Target, an adhesin from Capnocytophaga: MTSSIITNRIKVNIASGSNAQSDYVTLEKGRCIGVYYLPITSYEPENAVEISLRDPQGNVIIEPVDYRDYKHKGGGYVQGMKQVNFECNNNKFQVSILSDTALTSDLKGELVLLIQRDCLCDNNPQ

Starting binder, a nanobody (VHH): QVQLVESGGGVVQPGRSLRLSCAASGFTLDNEVMGWYRQAPGKQRELVASIDVNSGQIVYADSVKGRFTISRDNSKNTMYLQMNSLKPEDTAVYYCATHYGDQDSENGEQHWGQGTQVTVSS

Co-folded model of the target and the binder:
């Protein structure tokens, strides 16, 4: 039995002077088991910037929580991620990001989602 | 195509009211985070008010709390900003914005209106 692990990426891109982002993004089929924030710009807001994820039906899959909860915590690649467990289905999810004040610089980065895919076995032992 | 069109700006005396409208086309205001921003000459753009359409969560800048109210009318696909007790410090170009995007099609960027001027002077 072989399983594969892939990553999907959700772009975070909020310009200076703005406070919010809402985007649809397709997540590939599998079980998402971890997520972490990979910064592109060095700006780190000190105010609350909450990130949430909704499934294609509009259900909240990741409750709104400050972006610092998404920072990788070390101790191993998977182990340091924010631990999540939800099914992805090749359909559109919605990321929402809300800052409680206008940002003073560009916030750019990616949420990196670790998606575990099952393998297909071609025989079934008796 | 996503379009945002602001209207309702003008010149008014201090203490008066204005209502700004932001008409949206090319998408429905059902699942977005939207907001009003303003920029005075020589100053950085600042948040005035924003709303998460799904949760109903609303954020106001401290300088406008109790005076401004953000709202929406889904039947008209329009967001509003009711501005009461206007002060000279509220003079700015007001913009509505939303981040309506689809990252699969590389359209994941913030969409801005062209702005409407509000001038508060005696």

The site consists mainly of target β-strands. Binder CDR3 runs along target Ala20 to Thr26, forming backbone hydrogen bonds, while its Asp102 and Asp104 form salt bridges with target Lys92. CDR1 sits by target Ala20, Ser22 and Gln94, CDR2 covers target Arg54 and Leu98, and the framework meets the loop carrying target Asn19.

All structures and binding effects here are computed predictions, with no experimental measurement behind them. Numbering is sequential along each chain and follows no antibody scheme. Each variant carries binder mutations and is compared with its parent sequence, the best design up to that point.

## Variant 1: Gln103→Tyr

Gln103→Tyr, in CDR3, is predicted to leave the binder holding the target less tightly. The parent's glutamine lies against target Lys11, Asp23 and Val25, hydrogen-bonding to Asp23 and the backbones of Lys11 and Tyr24. The variant cannot be placed reliably, but a bulky ring plausibly fails to reproduce the amide's bonds. Gln103 stays.

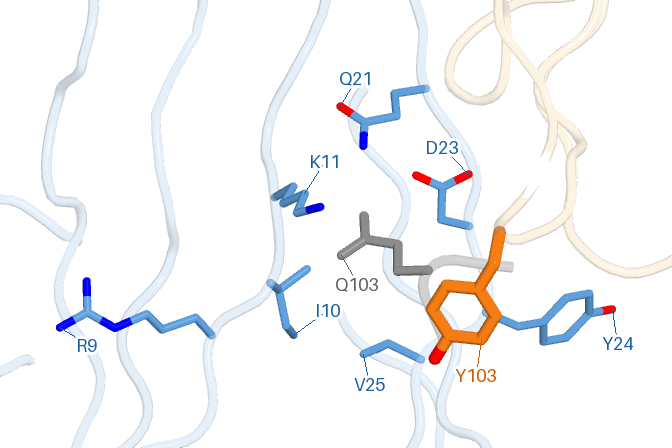
Gln103→Tyr overlaid on the parent's pose, with the old side chain gray, the new one orange and target residues, including Lys11, Asp23 and Val25, blue. Only one of the repeated predictions is pictured each time, with dashes for its possible hydrogen bonds; the text goes by what most predictions agree on, which may be fewer bonds.

## Variant 2: Val33→Ile

In the Val33→Ile variant, the binder's modelled hold on the target is much stronger. This CDR1 residue keeps its contacts with target Ala20 and Ser22 and now reaches target Leu98, although binder His99 loses contact with target Gln21. The extra carbon probably fills a nonpolar gap between strands. Ile33 is carried forward.

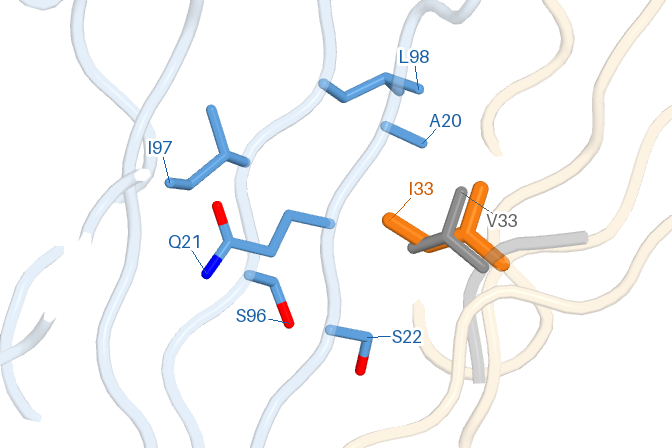
Val33→Ile beside target Ala20, Ser22 and Leu98.

## Variant 3: Ser50→Phe, Asp52→Thr

With Ser50→Phe and Asp52→Thr in CDR2, predicted binding deteriorates sharply relative to the parent sequence. In the parent, Ser50 hydrogen-bonds to target Asn19, and Asp52 only grazes target Leu98. No dependable pose emerges for the variant. Phenylalanine lacks the hydroxyl and may crowd the target loop, but either mutation could be responsible, and both are dropped.

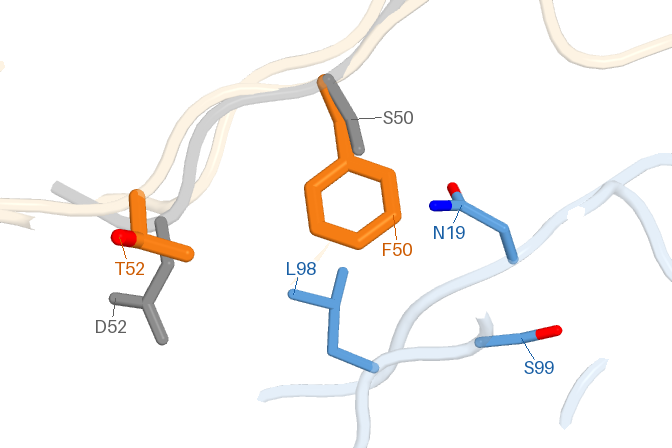
Ser50→Phe and Asp52→Thr overlaid on the parent's pose, near target Asn19, Leu98 and Ser99.

## Variant 4: Gln57→Arg

Gln57→Arg, in CDR2, is expected to leave binding about as tight as before. Arginine preserves the packing against target Leu98 and adds a salt bridge to target Glu50, while binder Gln103 gains contact with target Ile10. The cost of taking the charges out of water may offset their pairing. The parent sequence is retained.

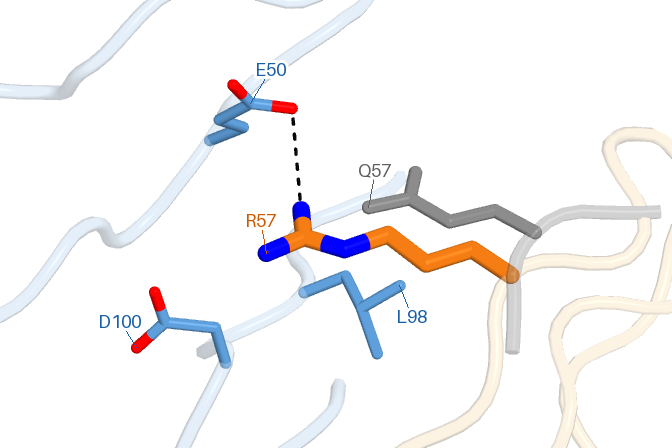
Gln57→Arg with target Glu50, Leu98 and Asp100.

## Variant 5: Val59→Asn, Gln103→Asp

In the variant with Val59→Asn and Gln103→Asp, the computed hold is much weaker. Val59, in CDR2, normally rests against target Leu98 and Asp100, and a polar asparagine may suit that leucine poorly. Aspartate at 103 is shorter than glutamine and would bring negative charge near target Asp23. The pose is uncertain, so both explanations are tentative; neither mutation is kept.

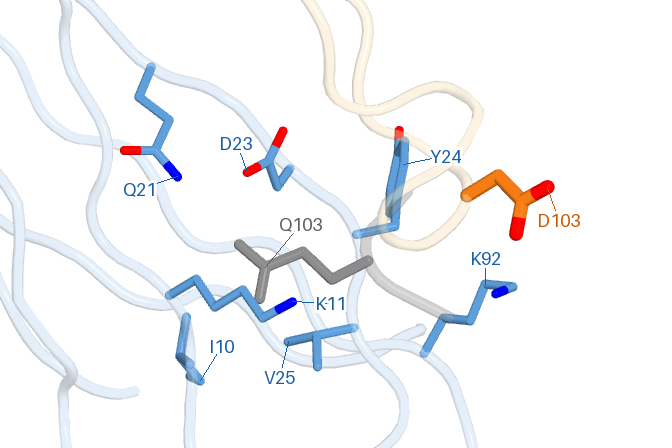
Gln103→Asp overlaid on the parent's pose, near target Lys11, Asp23 and Tyr24.

## Variant 6: Glu32→Gly, Ser50→Thr

With Glu32→Gly in CDR1 and Ser50→Thr in CDR2, predicted binding improves greatly. Position 32 remains marginal to the interface, and threonine keeps serine's hydrogen bond to target Asn19. Elsewhere, binder Asn31 gains hydrogen bonds to target Tyr24 and Gln94, binder Asn54 also bonds to that glutamine, and binder Leu47 loses contact with target Ala102. Glycine may let CDR1 settle more favorably, although its effect is not isolated. Both mutations are carried forward.

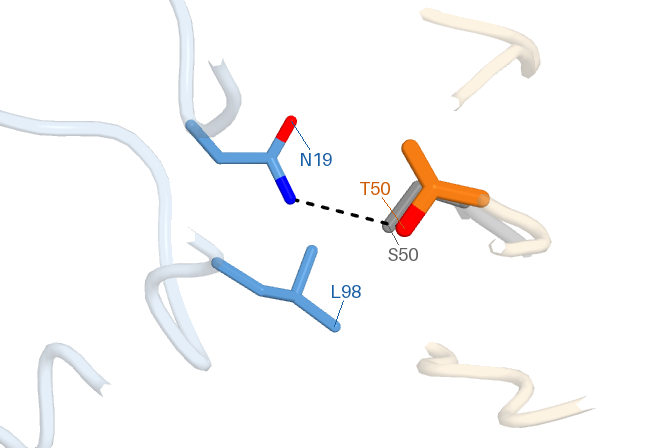
Ser50→Thr beside target Asn19 and Leu98.

## Variant 7: Asn31→Lys, Gly32→Ser

Asn31→Lys and Gly32→Ser are predicted to leave the binder less tightly bound. Asparagine's hydrogen bonds to target Tyr24 and Gln94 give way to a backbone bond to Gln94, and Ser32 makes no lasting contact. Binder Ile33 also parts from target Leu98, and binder Tyr37 loses its bond to target Asn19, suggesting a shift that spreads beyond CDR1. Neither mutation is kept.

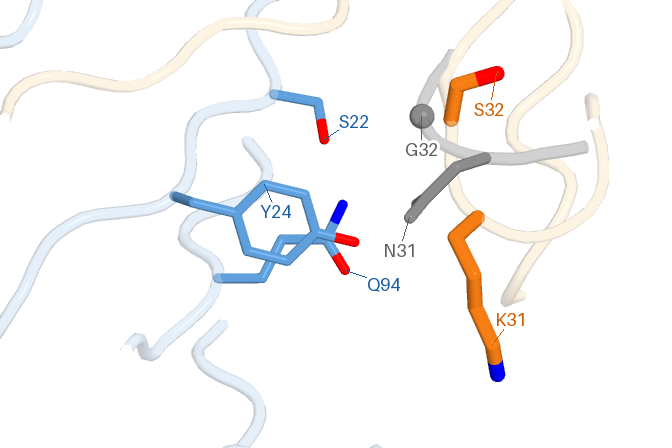
Asn31→Lys and Gly32→Ser with target Ser22, Tyr24 and Gln94.

## Variant 8: Ser55→Met, Gln57→Arg

In the variant with Ser55→Met and Gln57→Arg, both in CDR2, the modelled hold is essentially unchanged. Serine only brushes target Arg54, whereas methionine lies against target Val60 and Pro64, and arginine again pairs with target Glu50. These added contacts do not explain the neutral outcome. The parent sequence stands.

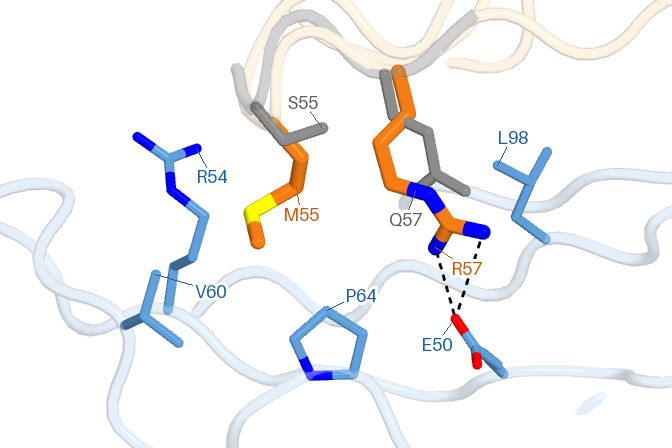
Ser55→Met and Gln57→Arg near target Glu50, Val60, Pro64 and Leu98.

## Variant 9: Ile33→Asp

With Ile33→Asp, computed binding deteriorates severely. Isoleucine sits among target Ala20, Ser22 and Leu98, and the variant has no trustworthy pose to compare. A carboxylate is probably costly to bury in this largely nonpolar spot, which accepts valine and favors isoleucine. Ile33 stays.

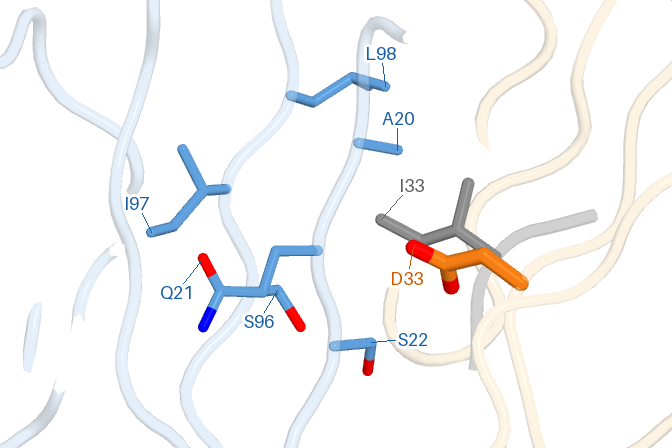
Ile33→Asp overlaid on the parent's pose, among target Ala20, Ser22 and Leu98.

## Variant 10: Asp102→Tyr, Gln103→Tyr

Asp102→Tyr and Gln103→Tyr are expected to leave the binder far less tightly bound. The variant's contacts are uncertain, but tyrosine cannot supply the salt bridge from Asp102 to target Lys92, and the bonds from Gln103 to target Lys11 and Asp23 are probably disrupted. This agrees with variant 1. Both mutations are dropped.

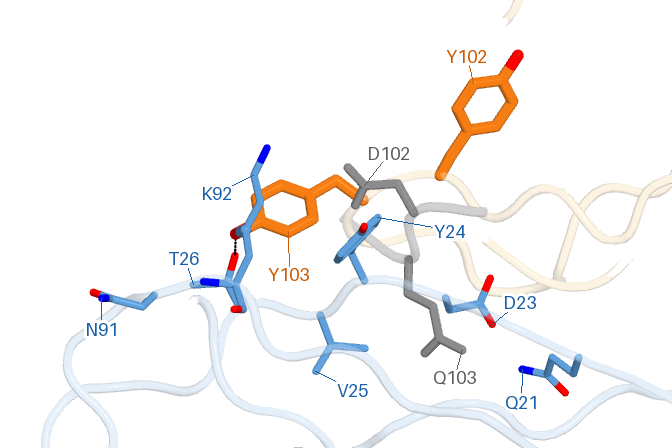
Asp102→Tyr and Gln103→Tyr near target Asp23, Tyr24 and Lys92.

## Variant 11: Asn31→Leu, His99→Trp

In the variant with Asn31→Leu and His99→Trp, the predicted hold is much weaker. Leucine forfeits the hydrogen bonds to target Tyr24 and Gln94 and merely skims the tyrosine. In CDR3, tryptophan keeps histidine's contact with target Ala20, bonds to its backbone and reaches target Gln21. The lost bonds may outweigh these gains, or the larger ring may carry its own cost. Neither mutation is kept.

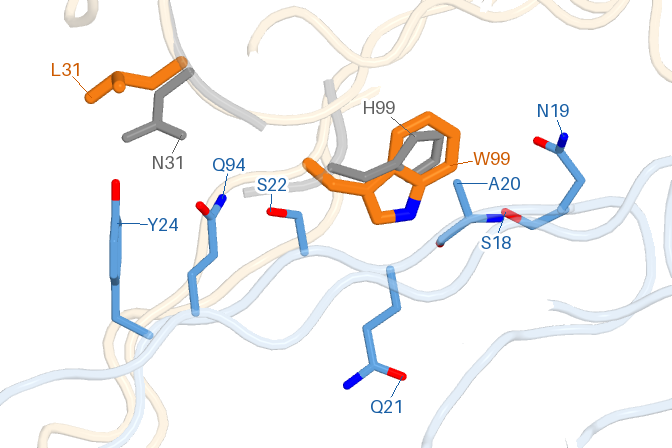
Asn31→Leu and His99→Trp with target Ala20, Gln21, Tyr24 and Gln94.

## Variant 12: Ile33→Leu, Gln57→Ile

With Ile33→Leu and Gln57→Ile, modelled binding deteriorates sharply. Leu33 still meets target Ala20 and Ser22 but trades target Leu98 for Gln21, while Ile57 touches target Leu98 as glutamine does. Side-chain branching at 33 may therefore matter, although an effect at 57 cannot be excluded. The parent sequence is retained.

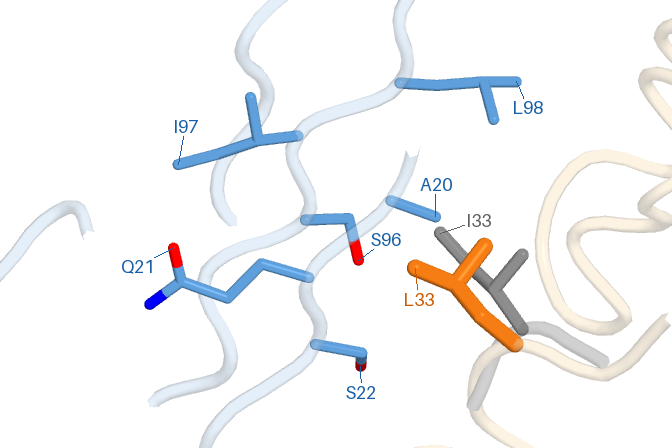
Ile33→Leu among target Ala20, Gln21, Ser22 and Leu98.

## Variant 13: Thr50→Ser, Ser55→Met

Thr50→Ser and Ser55→Met are predicted to leave the binder more tightly bound. The restored Ser50 keeps the bond to target Asn19, and Met55 nestles among target Ser52, Arg54, Val60 and Pro64. Binder Gln57 gains a hydrogen bond to target Glu50, and binder Leu47 adds contacts with target Asp100 and Ala102. Methionine's flexible, nonpolar chain plausibly helps, but it is not tested alone and also appears in the neutral variant 8. Both mutations are carried forward.

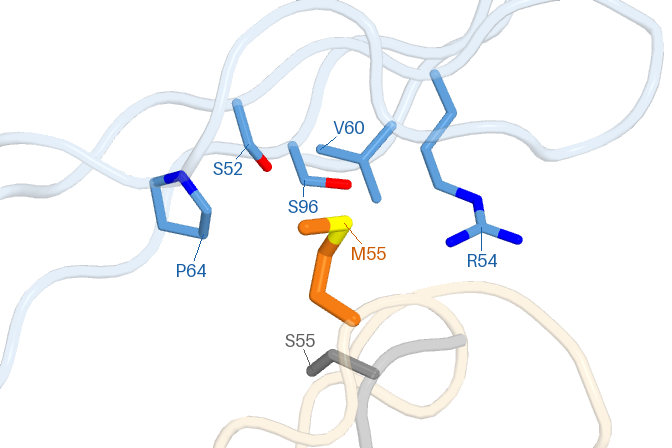
Ser55→Met with target Ser52, Arg54, Val60 and Pro64.

## Variant 14: Gly101→Asn, Asp102→Pro

In the variant with Gly101→Asn and Asp102→Pro, the computed hold is weaker. Asn101 bonds to target Asp23 but lacks glycine's backbone pairing with target Ser22 and Tyr24. Proline removes the salt bridge to target Lys92, and binder Gln103 loses its contacts with target Lys11. CDR3 seems to fit the strand less well, and both mutations are dropped.

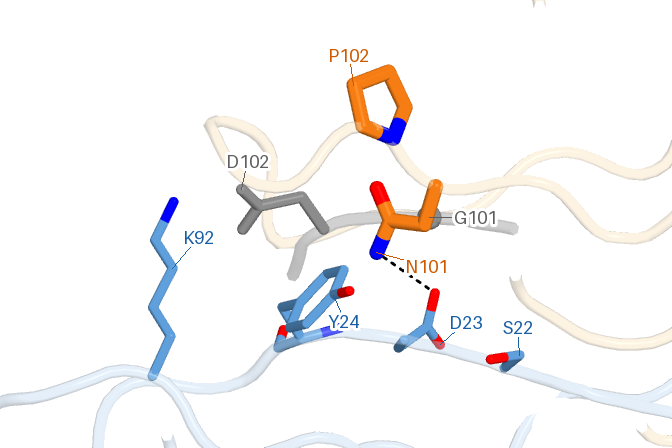
Gly101→Asn and Asp102→Pro beside target Ser22, Asp23, Tyr24 and Lys92.

## Variant 15: Tyr100→Arg, Asp102→Pro

With Tyr100→Arg and Asp102→Pro, predicted binding deteriorates. Both CDR3 positions stop packing against target Tyr24, the salt bridge to target Lys92 disappears, and binder Gly101 and Gln103 lose bonds to target Asp23 and Lys11, respectively. A new bond from binder His99 to target Ser18 apparently does not compensate. The parent sequence stands.

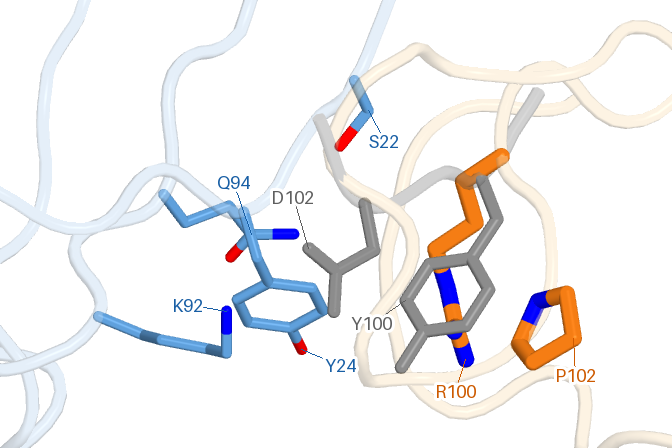
Tyr100→Arg and Asp102→Pro near target Ser22, Tyr24 and Lys92.

## Variant 16: Gly101→Tyr, Asp102→Tyr

Gly101→Tyr and Asp102→Tyr are expected to leave the binder much less tightly bound. Tyr101 leans on target Gln21 and Asp23 and keeps the backbone bond to target Ser22. However, binder positions 101 and 103 lose their pairing with target Tyr24, Tyr102 cannot form the salt bridge to target Lys92, and binder Asp104 releases the backbone of target Thr26. The rings probably push CDR3 away from the strand. Neither is kept.

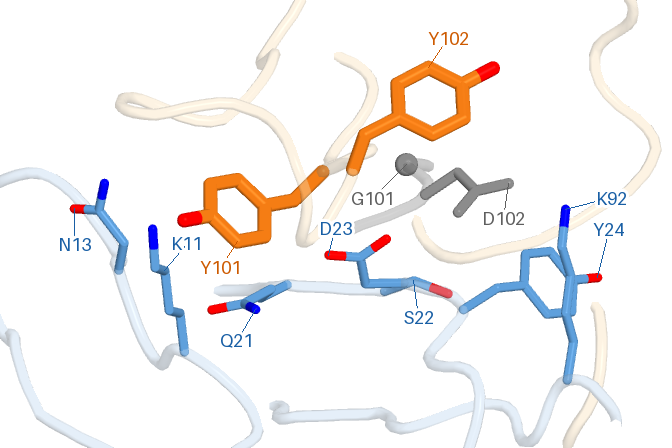
Gly101→Tyr and Asp102→Tyr with target Gln21, Asp23, Tyr24 and Lys92.

## Final design and target preferences

Variant 13 is the best overall, with far stronger predicted binding than the start, from which it differs by Glu32→Gly, Val33→Ile and Ser55→Met. Its interface is modelled with confidence.

Final sequence: QVQLVESGGGVVQPGRSLRLSCAASGFTLDNGIMGWYRQAPGKQRELVASIDVNMGQIVYADSVKGRFTISRDNSKNTMYLQMNSLKPEDTAVYYCATHYGDQDSENGEQHWGQGTQVTVSS

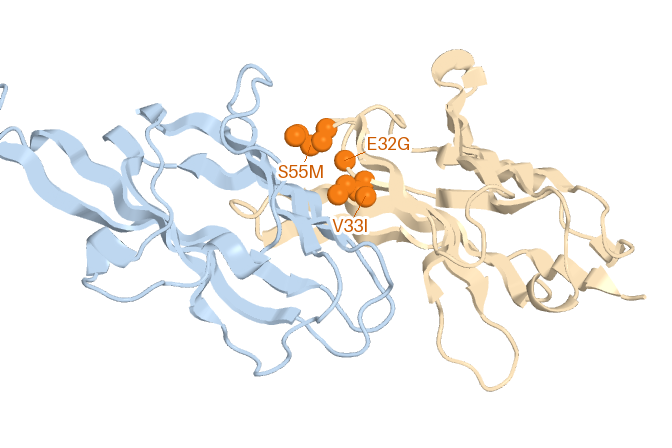
The final complex, with the target pale blue, the binder pale orange and side chains that differ from the start as orange spheres.

The predictions favor a CDR3 whose backbone pairs with target Ser22 and Tyr24. It carries a small Gly101, an aromatic Tyr100 against target Tyr24, acidic residues at 102 and 104 facing target Lys92, and the Gln103 amide between target Lys11 and Asp23.

In CDR1, they favor isoleucine at 33, reaching target Leu98, the clearest gain from a single mutation. Paired mutations also support Asn31, bonding to target Tyr24 and Gln94, with glycine beside it. In CDR2, they are consistent with a small hydroxyl side chain at 50 for target Asn19, methionine at 55 for target Val60 and Pro64, and a nonpolar residue at 59.

The predictions disfavor aspartate at 33, tyrosine at 103, and combinations that put bulky rings or proline at 101 or 102. Extra contacts alone are not enough: a salt bridge from position 57 to target Glu50 brings no clear computed benefit.